The target is a metallophosphoesterase from Sulfolobaceae.

Target sequence: MQVVGLGDVECPQHIINFKGILGEMEGITARKYLETNNLIITKLLDLSSDFSTPFVIVHEPPYGVGTGKILNVNVGSRLTRSRILAYRPKVVFHGHSEVQREVYFNETKVISIGSGFLGQFVIYQGEGKYIYINLND

Starting minibinder sequence: QNEIDLSKLSKKELKLMQRIIEIAIKVAKKVDKKLKKKAKKSGKSSVFVVPLMAFPGYTVIITIEDGIITIEIIDENGNVLTIILPN

Here is the predicted structure of the unmutated complex.
Amino acid sequence: MQVVGLGDVECPQHIINFKGILGEMEGITARKYLETNNLIITKLLDLSSDFSTPFVIVHEPPYGVGTGKILNVNVGSRLTRSRILAYRPKVVFHGHSEVQREVYFNETKVISIGSGFLGQFVIYQGEGKYIYINLND
Amino acid sequence: QNEIDLSKLSKKELKLMQRIIEIAIKVAKKVDKKLKKKAKKSGKSSVFVVPLMAFPGYTVIITIEDGIITIEIIDENGNVLTIILPN
Repeated sequence: MQVVGLGDVECPQHIINFKGILGEMEGITARKYLETNNLIITKLLDLSSDFSTPFVIVHEPPYGVGTGKILNVNVGSRLTRSRILAYRPKVVFHGHSEVQREVYFNETKVISIGSGFLGQFVIYQGEGKYIYINLND
Repeated sequence: QNEIDLSKLSKKELKLMQRIIEIAIKVAKKVDKKLKKKAKKSGKSSVFVVPLMAFPGYTVIITIEDGIITIEIIDENGNVLTIILPN
């Protein structure tokens, strides 16, 4: 397994077919390489981090929604909250929380993925459909 | 698009990254195995799913399509580390 062979620091150069998948794809050659090798999956583009699609993933929970908890203390980002209010996405997935939880904030469904270290994650199935997974249940 | 520059990570951050990669690969393989079992039962040729995982300072997006597993680890600035697993 190549991951086992990464060693401490210097193995990352084995990651070679990754450029241009997210964000701005400026070079036509880079795009064509990714498309020709089936490395661009267009349905991934319905999930965005810049709120450009209705289904959003961000790092921090929105302030005051109740989905962000660290050591039983509510946490949240006022910036994330403001962007949700401005863009009105359908679903927002976020991290930075030790609880898996979903709450409606106005018409936006806000979902805490939970922590991968706690065996918690979400399987996104496209078009706003998802399943919660907790490996410790 | 910017790549995560692993040469700029501290020893602790590199150990965190290694553990995130290990967990992400284990999850990706488990989900891929379940998808292959479901595809065989239903007769469908492909299934599109994206496991989403969160870690301190990183978000992980795992894309599984037609047996190709792509793992994208994204830091808070949007820099990406991509791992592609064959078959």

Every complex described here is a computed model, and every binding outcome is a prediction rather than a measurement.

## Mutant 1: L16F/L52M/A54L

The starting binder is the incumbent. Its L16, in the helix, rests against target F117. On its first strand, L52 contacts target L47, I57, F93 and Y124, and A54 contacts target I113; their backbones hydrogen-bond to target V122 and G116, respectively.

Predicted binding is much weaker with L16F/L52M/A54L, and no reliable pose emerges. Leucine may be too bulky where alanine lies close to the target backbone, though either of the other substitutions could contribute.

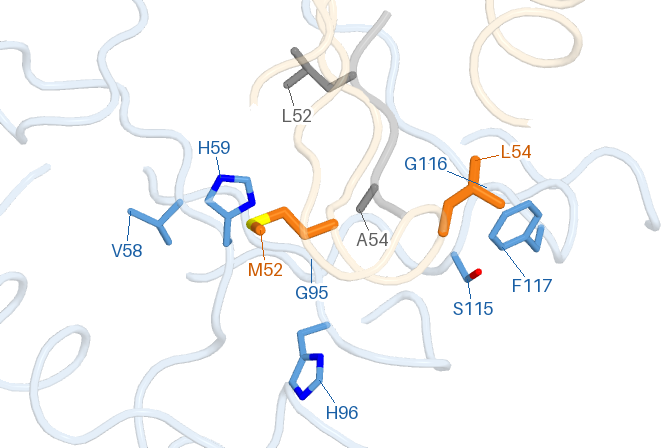
L52M/A54L overlaid on the incumbent's pose near target G95, H96 and G116, with old side chains gray, new ones orange and target residues blue. Only one of the repeated predictions is pictured each time, with dashes for its possible hydrogen bonds; the text goes by what most predictions agree on, which may be fewer bonds.

## Mutant 2: I61N/T63A/L81M

On the binder's second strand, I61 lies against target I57 and T63 against target L44. Binder L81, on the fourth strand, has no consistent partner.

The calculation strongly disfavors this mutant and cannot place it with confidence. A polar asparagine and a short alanine probably take away much of the surface that covers these two hydrophobic target residues.

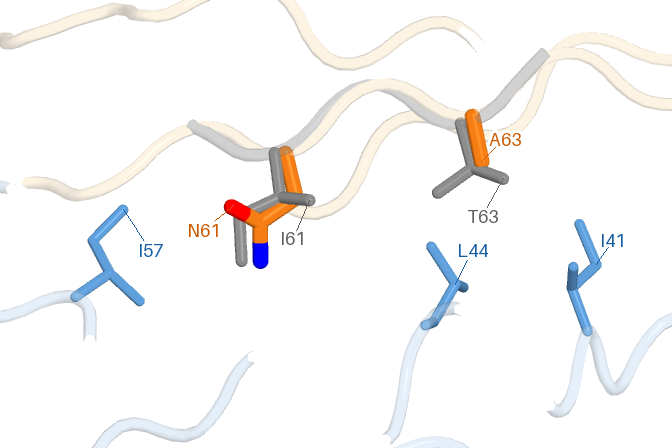
I61N/T63A overlaid on the incumbent's pose, with target I41, L44 and I57.

## Mutant 3: Q1P/E72R

Proline replaces the binder's N-terminal Q1, and arginine reverses the charge of E72 on the third strand. Neither original residue keeps a contact with the target.

The modelled interaction gets far weaker, leaving the binding mode uncertain. The contacts do not explain this result.

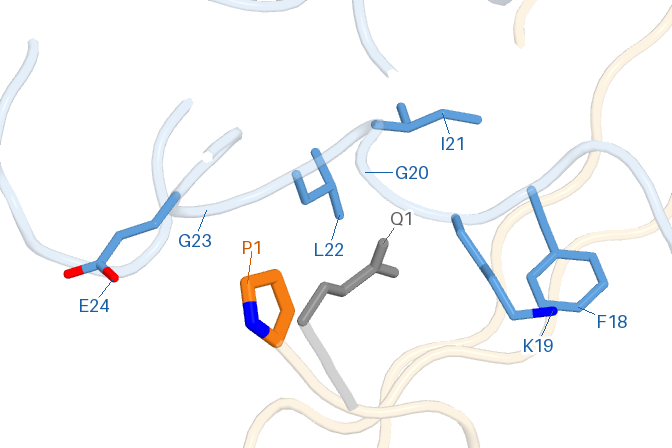
Q1P superimposed on the incumbent's pose, with target F18, I21 and L22.

## Mutant 4: F48Q/V80A

Binder F48 sits in the loop before the first strand and leans on target L44. Binder V80, on the fourth strand, makes no lasting contact.

The pair is predicted to impair binding severely, with no dependable pose. Trading an aromatic ring for a polar amide plausibly costs packing against the leucine, while alanine may make the binder's sheet less stable.

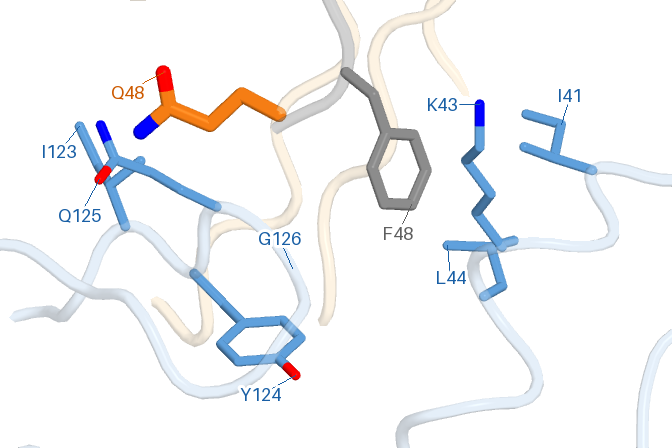
F48Q overlaid on the incumbent's pose, with target L44, I123 and Y124.

## Mutant 5: I25K/F55N/I61M

In the binder, first-strand F55 lies over target G116 and F117, and I61 meets target I57. The helix residue I25 has no regular contact.

Predicted binding is far weaker, and the model settles on no clear arrangement. Losing the aromatic partner of target F117 is a likely cause, although F55N is not tested alone.

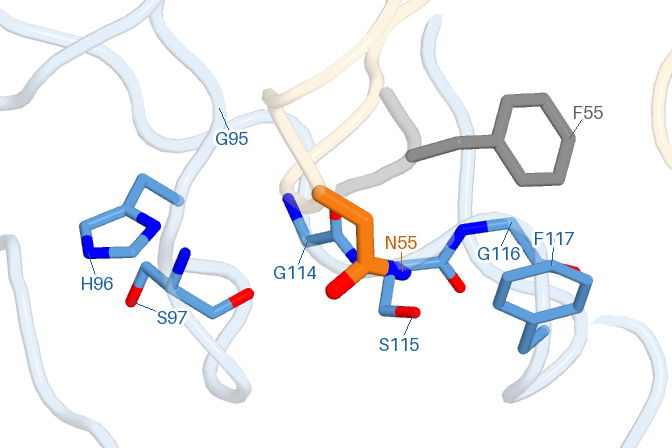
F55N placed in the incumbent's pose beside target S115, G116 and F117.

## Mutant 6: P51W/E72V/L81Y

Binder P51, on the first strand, only grazes target F121, V122 and I123. The other two substitutions replace binder residues without persistent contacts.

This combination is heavily disfavored by the calculation, which gives no trustworthy complex. Tryptophan might crowd the stretch where binder and target backbones pair, but its effect cannot be separated from the others.

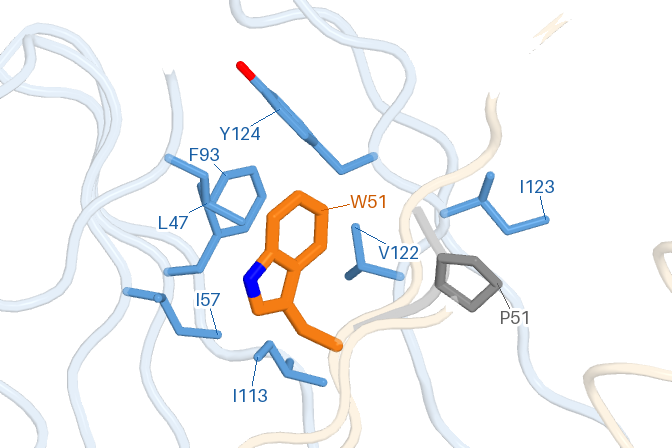
P51W overlaid on the incumbent's pose, with target V122, I123 and Y124.

## Mutant 7: I21V/V49E/E76I

Binder V49, just before the first strand, contacts target I123. Binder E76, in a loop, brushes target H59, and the binder's own I21, in the helix, has no stable partner.

The substitutions are predicted to weaken binding greatly, and the pose is unresolved. V49E is a reasonable suspect, since burying a carboxylate against isoleucine means shedding water without gaining a polar partner.

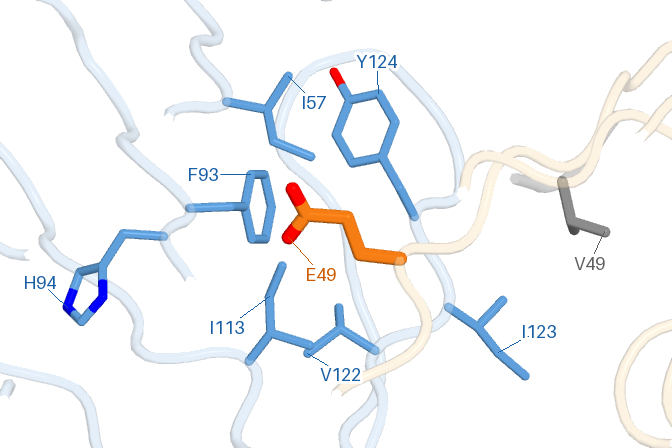
V49E superimposed on the incumbent's pose, with target V122, I123 and Y124.

## Mutant 8: V50I/P56V/P86K

Binder V50, on the first strand, shares a backbone hydrogen bond with target Y124. In the following loop, P56 rests on target F117, while P86, near the binder's C terminus, has no sustained contact.

Predicted binding is stronger, so this mutant becomes the incumbent and all three substitutions carry forward. The binder shifts on the target. Its I50 keeps the hydrogen bond and now reaches target L44, V56 only skims target F117, and K86 remains without a partner. Isoleucine's extra carbon probably adds hydrophobic packing while retaining the β-branching that suits a strand, though the gain belongs to the set as a whole.

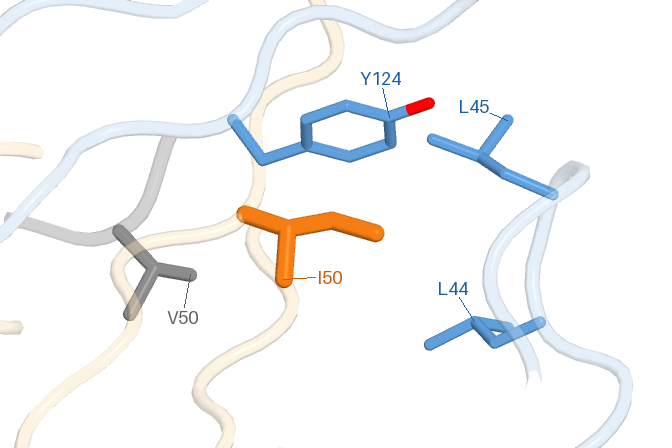
V50I with target L44, L45 and Y124.

## Mutant 9: L52P/E76D

Binder L52 nestles among target L47, I57, F93 and Y124 and pairs its backbone with target V122. Binder E76 lightly touches target H59.

The modelled interaction gets much weaker than that of mutant 8, and no convincing pose is found. Proline lacks an amide hydrogen and cannot reach as far as leucine, so it likely disrupts both strand pairing and packing.

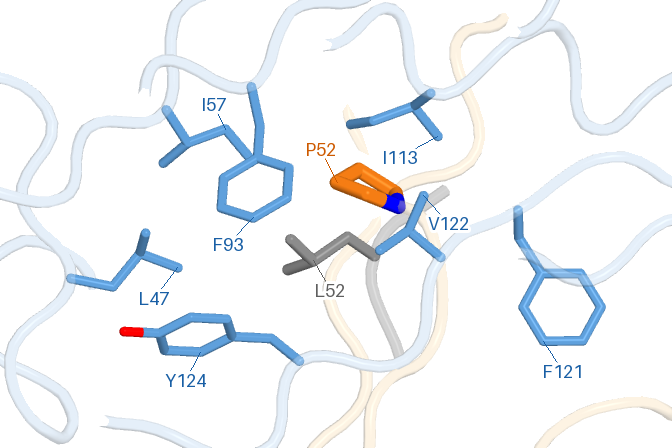
L52P overlaid on the incumbent's pose among target L47, I57, F93, V122 and Y124.

## Mutant 10: K26N/I74K/I83W

On the binder's third strand, I74 grazes target I41 and H59; on its fourth, I83 grazes target M25 and I28. Binder K26, in the helix, makes no consistent contact.

The calculation disfavors these substitutions by a wide margin and leaves the placement in doubt. Such light contacts explain little, though a new charge and a bulky ring could disturb the binder's own sheet.

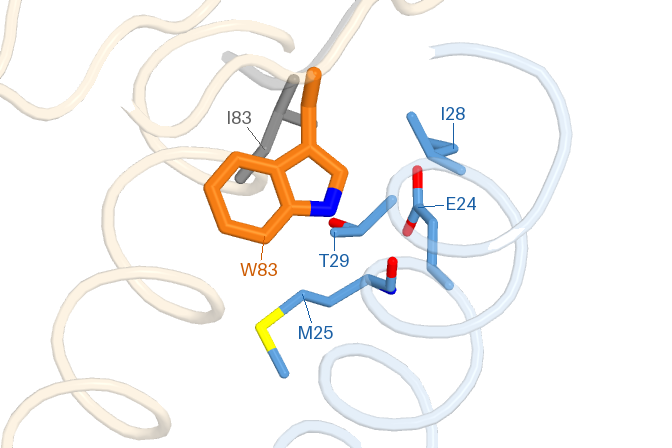
I83W placed in the incumbent's pose near target M25, I28 and T29.

## Mutant 11: K29M/I83V

Binder K29, in the helix, has a glancing contact with target E24, as does binder I83 with target M25 and I28.

Predicted binding is much weaker, without a reliable pose. Methionine may forfeit an attraction to the glutamate, and valine may fill space less well than isoleucine, but the contacts do not account for so large a drop.

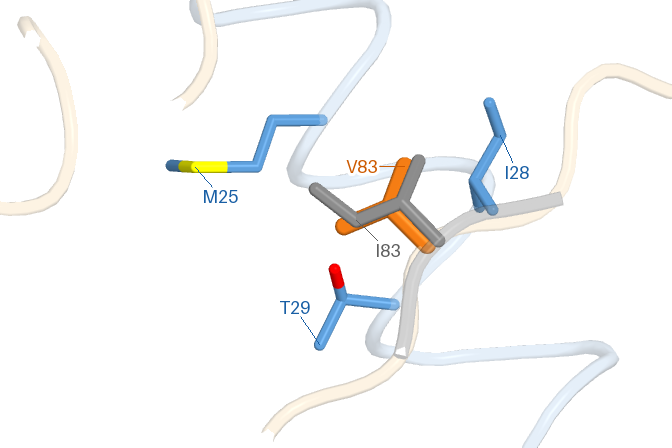
I83V overlaid on the incumbent's pose, with target M25, I28 and T29.

## Mutant 12: I25R/F55A

In the incumbent, binder I25 just reaches target I21, and binder F55 covers target G116 and F117.

The pair is predicted to impair binding sharply, and the complex is poorly defined. As in mutant 5, removing the ring could leave target F117 less covered. Both mutants also put a positive charge at binder position 25, however, so that explanation remains open too.

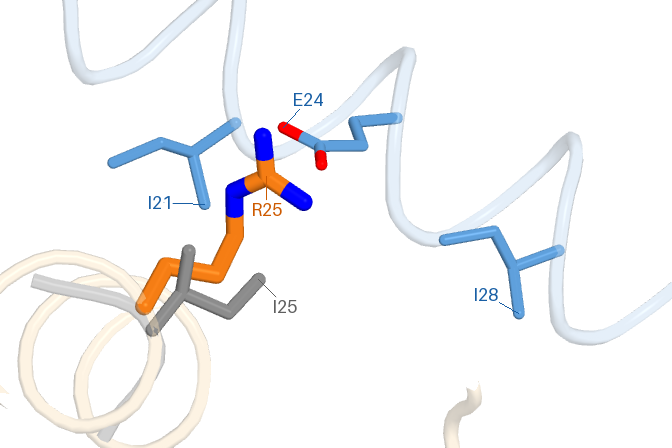
I25R superimposed on the incumbent's pose, with target I21, E24 and I28.

## Mutant 13: L6T/R19M/E22L

Along the binder helix, R19 lies against target F117 and E22 against target I21. Binder L6, in the N-terminal loop, has no regular contact.

The modelled interaction gets far weaker. In a shifted pose, binder M19 still meets target F117, but neither L22 nor T6 of the binder holds a contact. The lost packing on target I21 may matter; making the helix more hydrophobic does not ensure a closer fit.

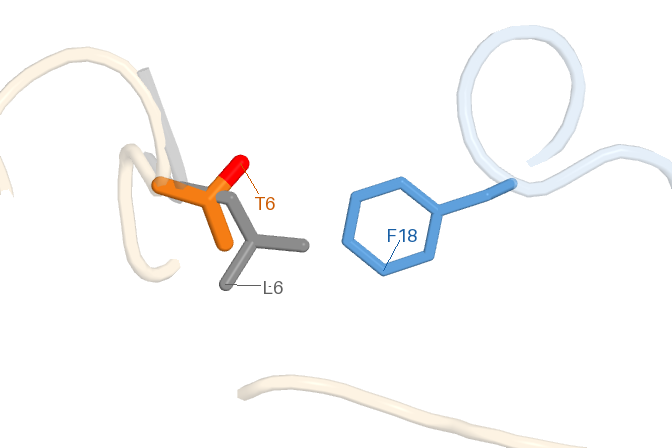
L6T near target F18, with the incumbent overlaid on the mutant's pose.

## Mutant 14: Q1N/I20M/I84T

Binder I20, in the helix, presses against target F117, and I84, on the fourth strand, brushes target I28. Binder Q1 has no lasting partner.

This mutant is strongly disfavored by the calculation. The binder moves, its M20 only grazes target F117, and its T84 and N1 make no stable contact. Flexible methionine may support the target's ring less well than branched isoleucine does.

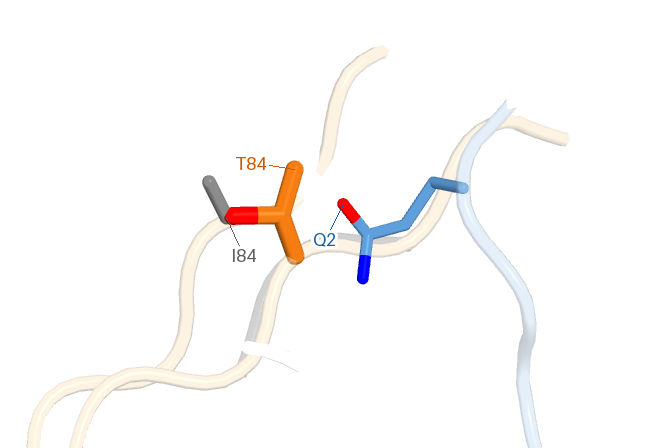
I84T with target Q2, showing the incumbent overlaid on the mutant's pose.

## Mutant 15: I20D/I74V

Aspartate replaces binder I20, a partner of target F117, and valine replaces binder I74, which lightly touches target I41 and H59.

Together they are predicted to weaken binding greatly, and no clear pose results. A short, charged side chain is a poor match for a phenyl ring. Taken with mutant 14, this suggests that position 20 depends on both shape and hydrophobicity, though neither mutant isolates it.

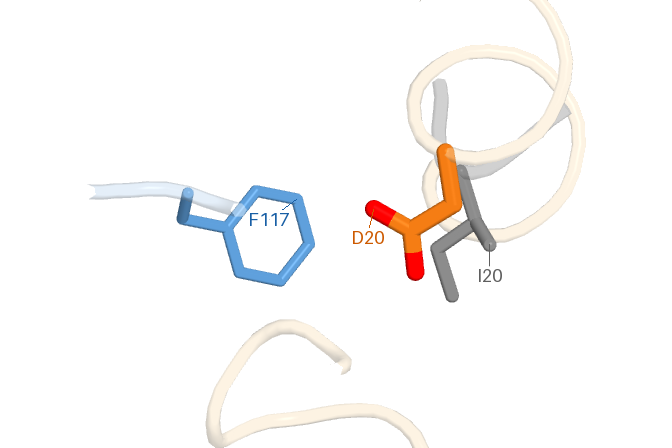
I20D placed in the incumbent's pose beside target F117.

## Mutant 16: E22Y/F48I/D75E

In the incumbent, E22 contacts target I21 and F48 contacts target L45. Binder D75, on the third strand, makes a backbone hydrogen bond to target H59.

Predicted binding is far weaker, and the binder's position is uncertain. All three substitutions alter contact sites, so the cause is ambiguous. If position 48 is responsible here and in mutant 4, it needs the ring's shape as well as hydrophobicity.

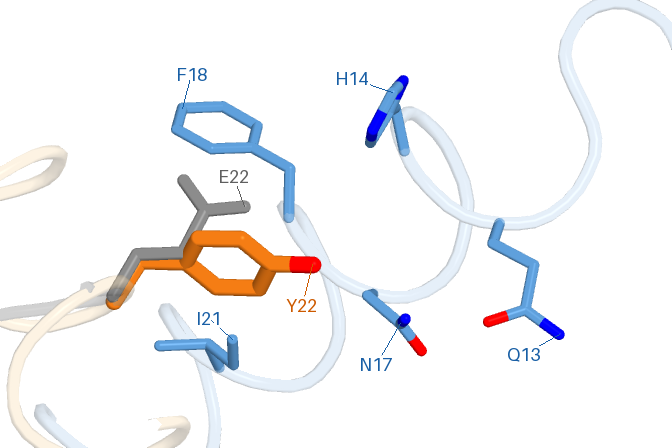
E22Y overlaid on the incumbent's pose, with target N17, F18 and I21.

## Mutant 17: I50L/L52M/A54L

All three sites lie on the binder's first strand and pair with the target backbone. The side chain of I50 meets target L44, that of L52 the cluster around target F93, and that of A54 target I113.

The modelled interaction gets much weaker, with no dependable pose. L52M/A54L also appears in mutant 1, which points toward that pair without separating its members. This strand seems sensitive to side-chain shape even when every residue stays hydrophobic.

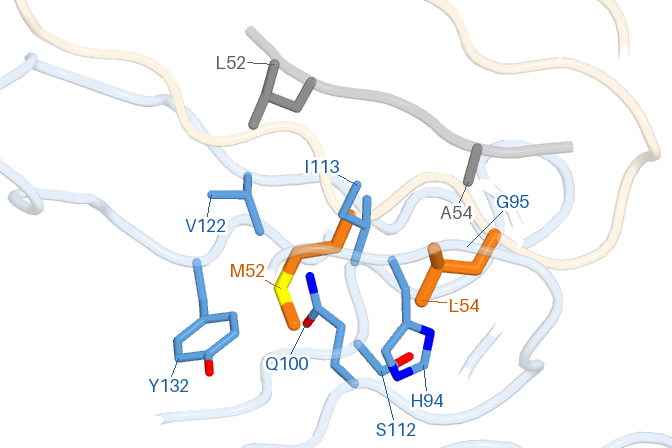
L52M/A54L superimposed on the incumbent's pose, with target G95, I113 and V122.

## Mutant 18: A54M/F55L/L81V

Binder A54 sits against target I113 and hydrogen-bonds to the backbone of target G116. Its neighbor F55 covers target G116 and F117, while binder L81 has no persistent contact.

These substitutions are predicted to impair binding severely, leaving the pose unresolved. Methionine, like leucine, may be too large for position 54, and the loss of the ring at 55 could add to the cost.

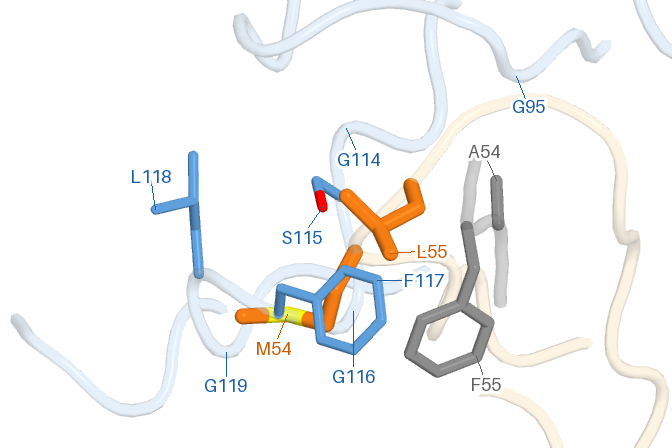
A54M/F55L overlaid on the incumbent's pose, with target G95, G116 and F117.

## Mutant 19: A54S/E72Y

Serine replaces binder A54, which touches target I113 and pairs with target G116. Tyrosine replaces E72, which has no consistent contact from its place on the binder's third strand.

The calculation favors this mutant over the incumbent, and both substitutions are kept. In a shifted pose, binder S54 retains the backbone bond to target G116, lies against target G95 and gains a hydrogen bond to the backbone of target H96. Binder Y72 settles onto target I41 and L44, and binder L52 now also reaches target I113.

Serine is probably small enough to fit where leucine and methionine may not, while offering a hydroxyl to the target backbone. Tyrosine supplies a broad ring for a hydrophobic patch, unlike the arginine and valine tried there. Either substitution, or both, could drive the gain.

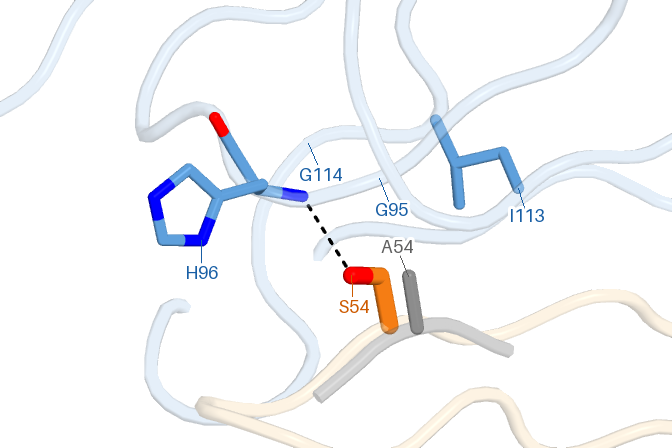
A54S with target G95, H96, I113 and G114.

## What the predictions favor

Mutant 19 is the best design overall, carrying V50I/A54S/P56V/E72Y/P86K. Its predicted binding is far stronger than that of the starting design, and its interface is modelled with confidence.

Final sequence: QNEIDLSKLSKKELKLMQRIIEIAIKVAKKVDKKLKKKAKKSGKSSVFVIPLMSFVGYTVIITIEDGIITIYIIDENGNVLTIILKN

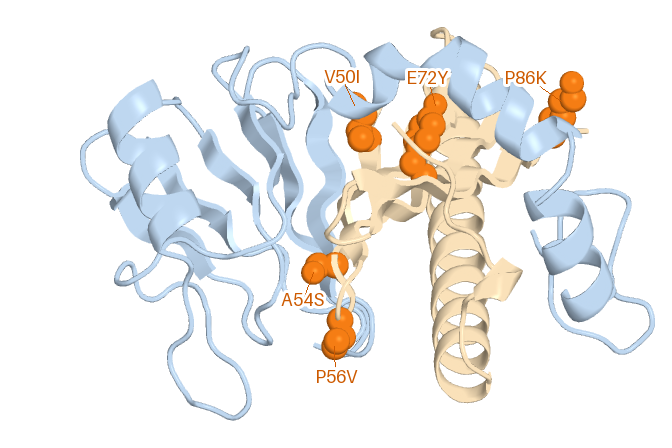
The whole final complex, with the target pale blue, the binder pale orange and side chains that differ from the start as orange spheres.

The predictions favor a binder strand whose positions 50, 52 and 54 pair with the backbones of target Y124, V122 and G116. The preferred side chains are isoleucine at 50 to reach target L44, leucine at 52 to fill the cluster of target L47, I57, F93, I113 and Y124, and a small residue at 54, where serine can bond to target H96.

On either side of that strand, they favor covering hydrophobic target surface. Binder L16, R19, I20, I23 and F55 surround target F117, apparently best with a branched hydrophobe at 20 and an aromatic ring at 55. Binder F48, I61, T63 and Y72 cover target I41, L44, L45 and I57, with rings preferred at 48 and 72, while binder V49 gives target I123 a nonpolar partner.

The calculations argue against proline at binder position 52, bulk at 54, charge at 20 or 49, and polar amides at 48, 55 or 61. Positions with little target contact are not automatically safe to change, either. Because every mutant combines substitutions, each of these single-position preferences remains an inference.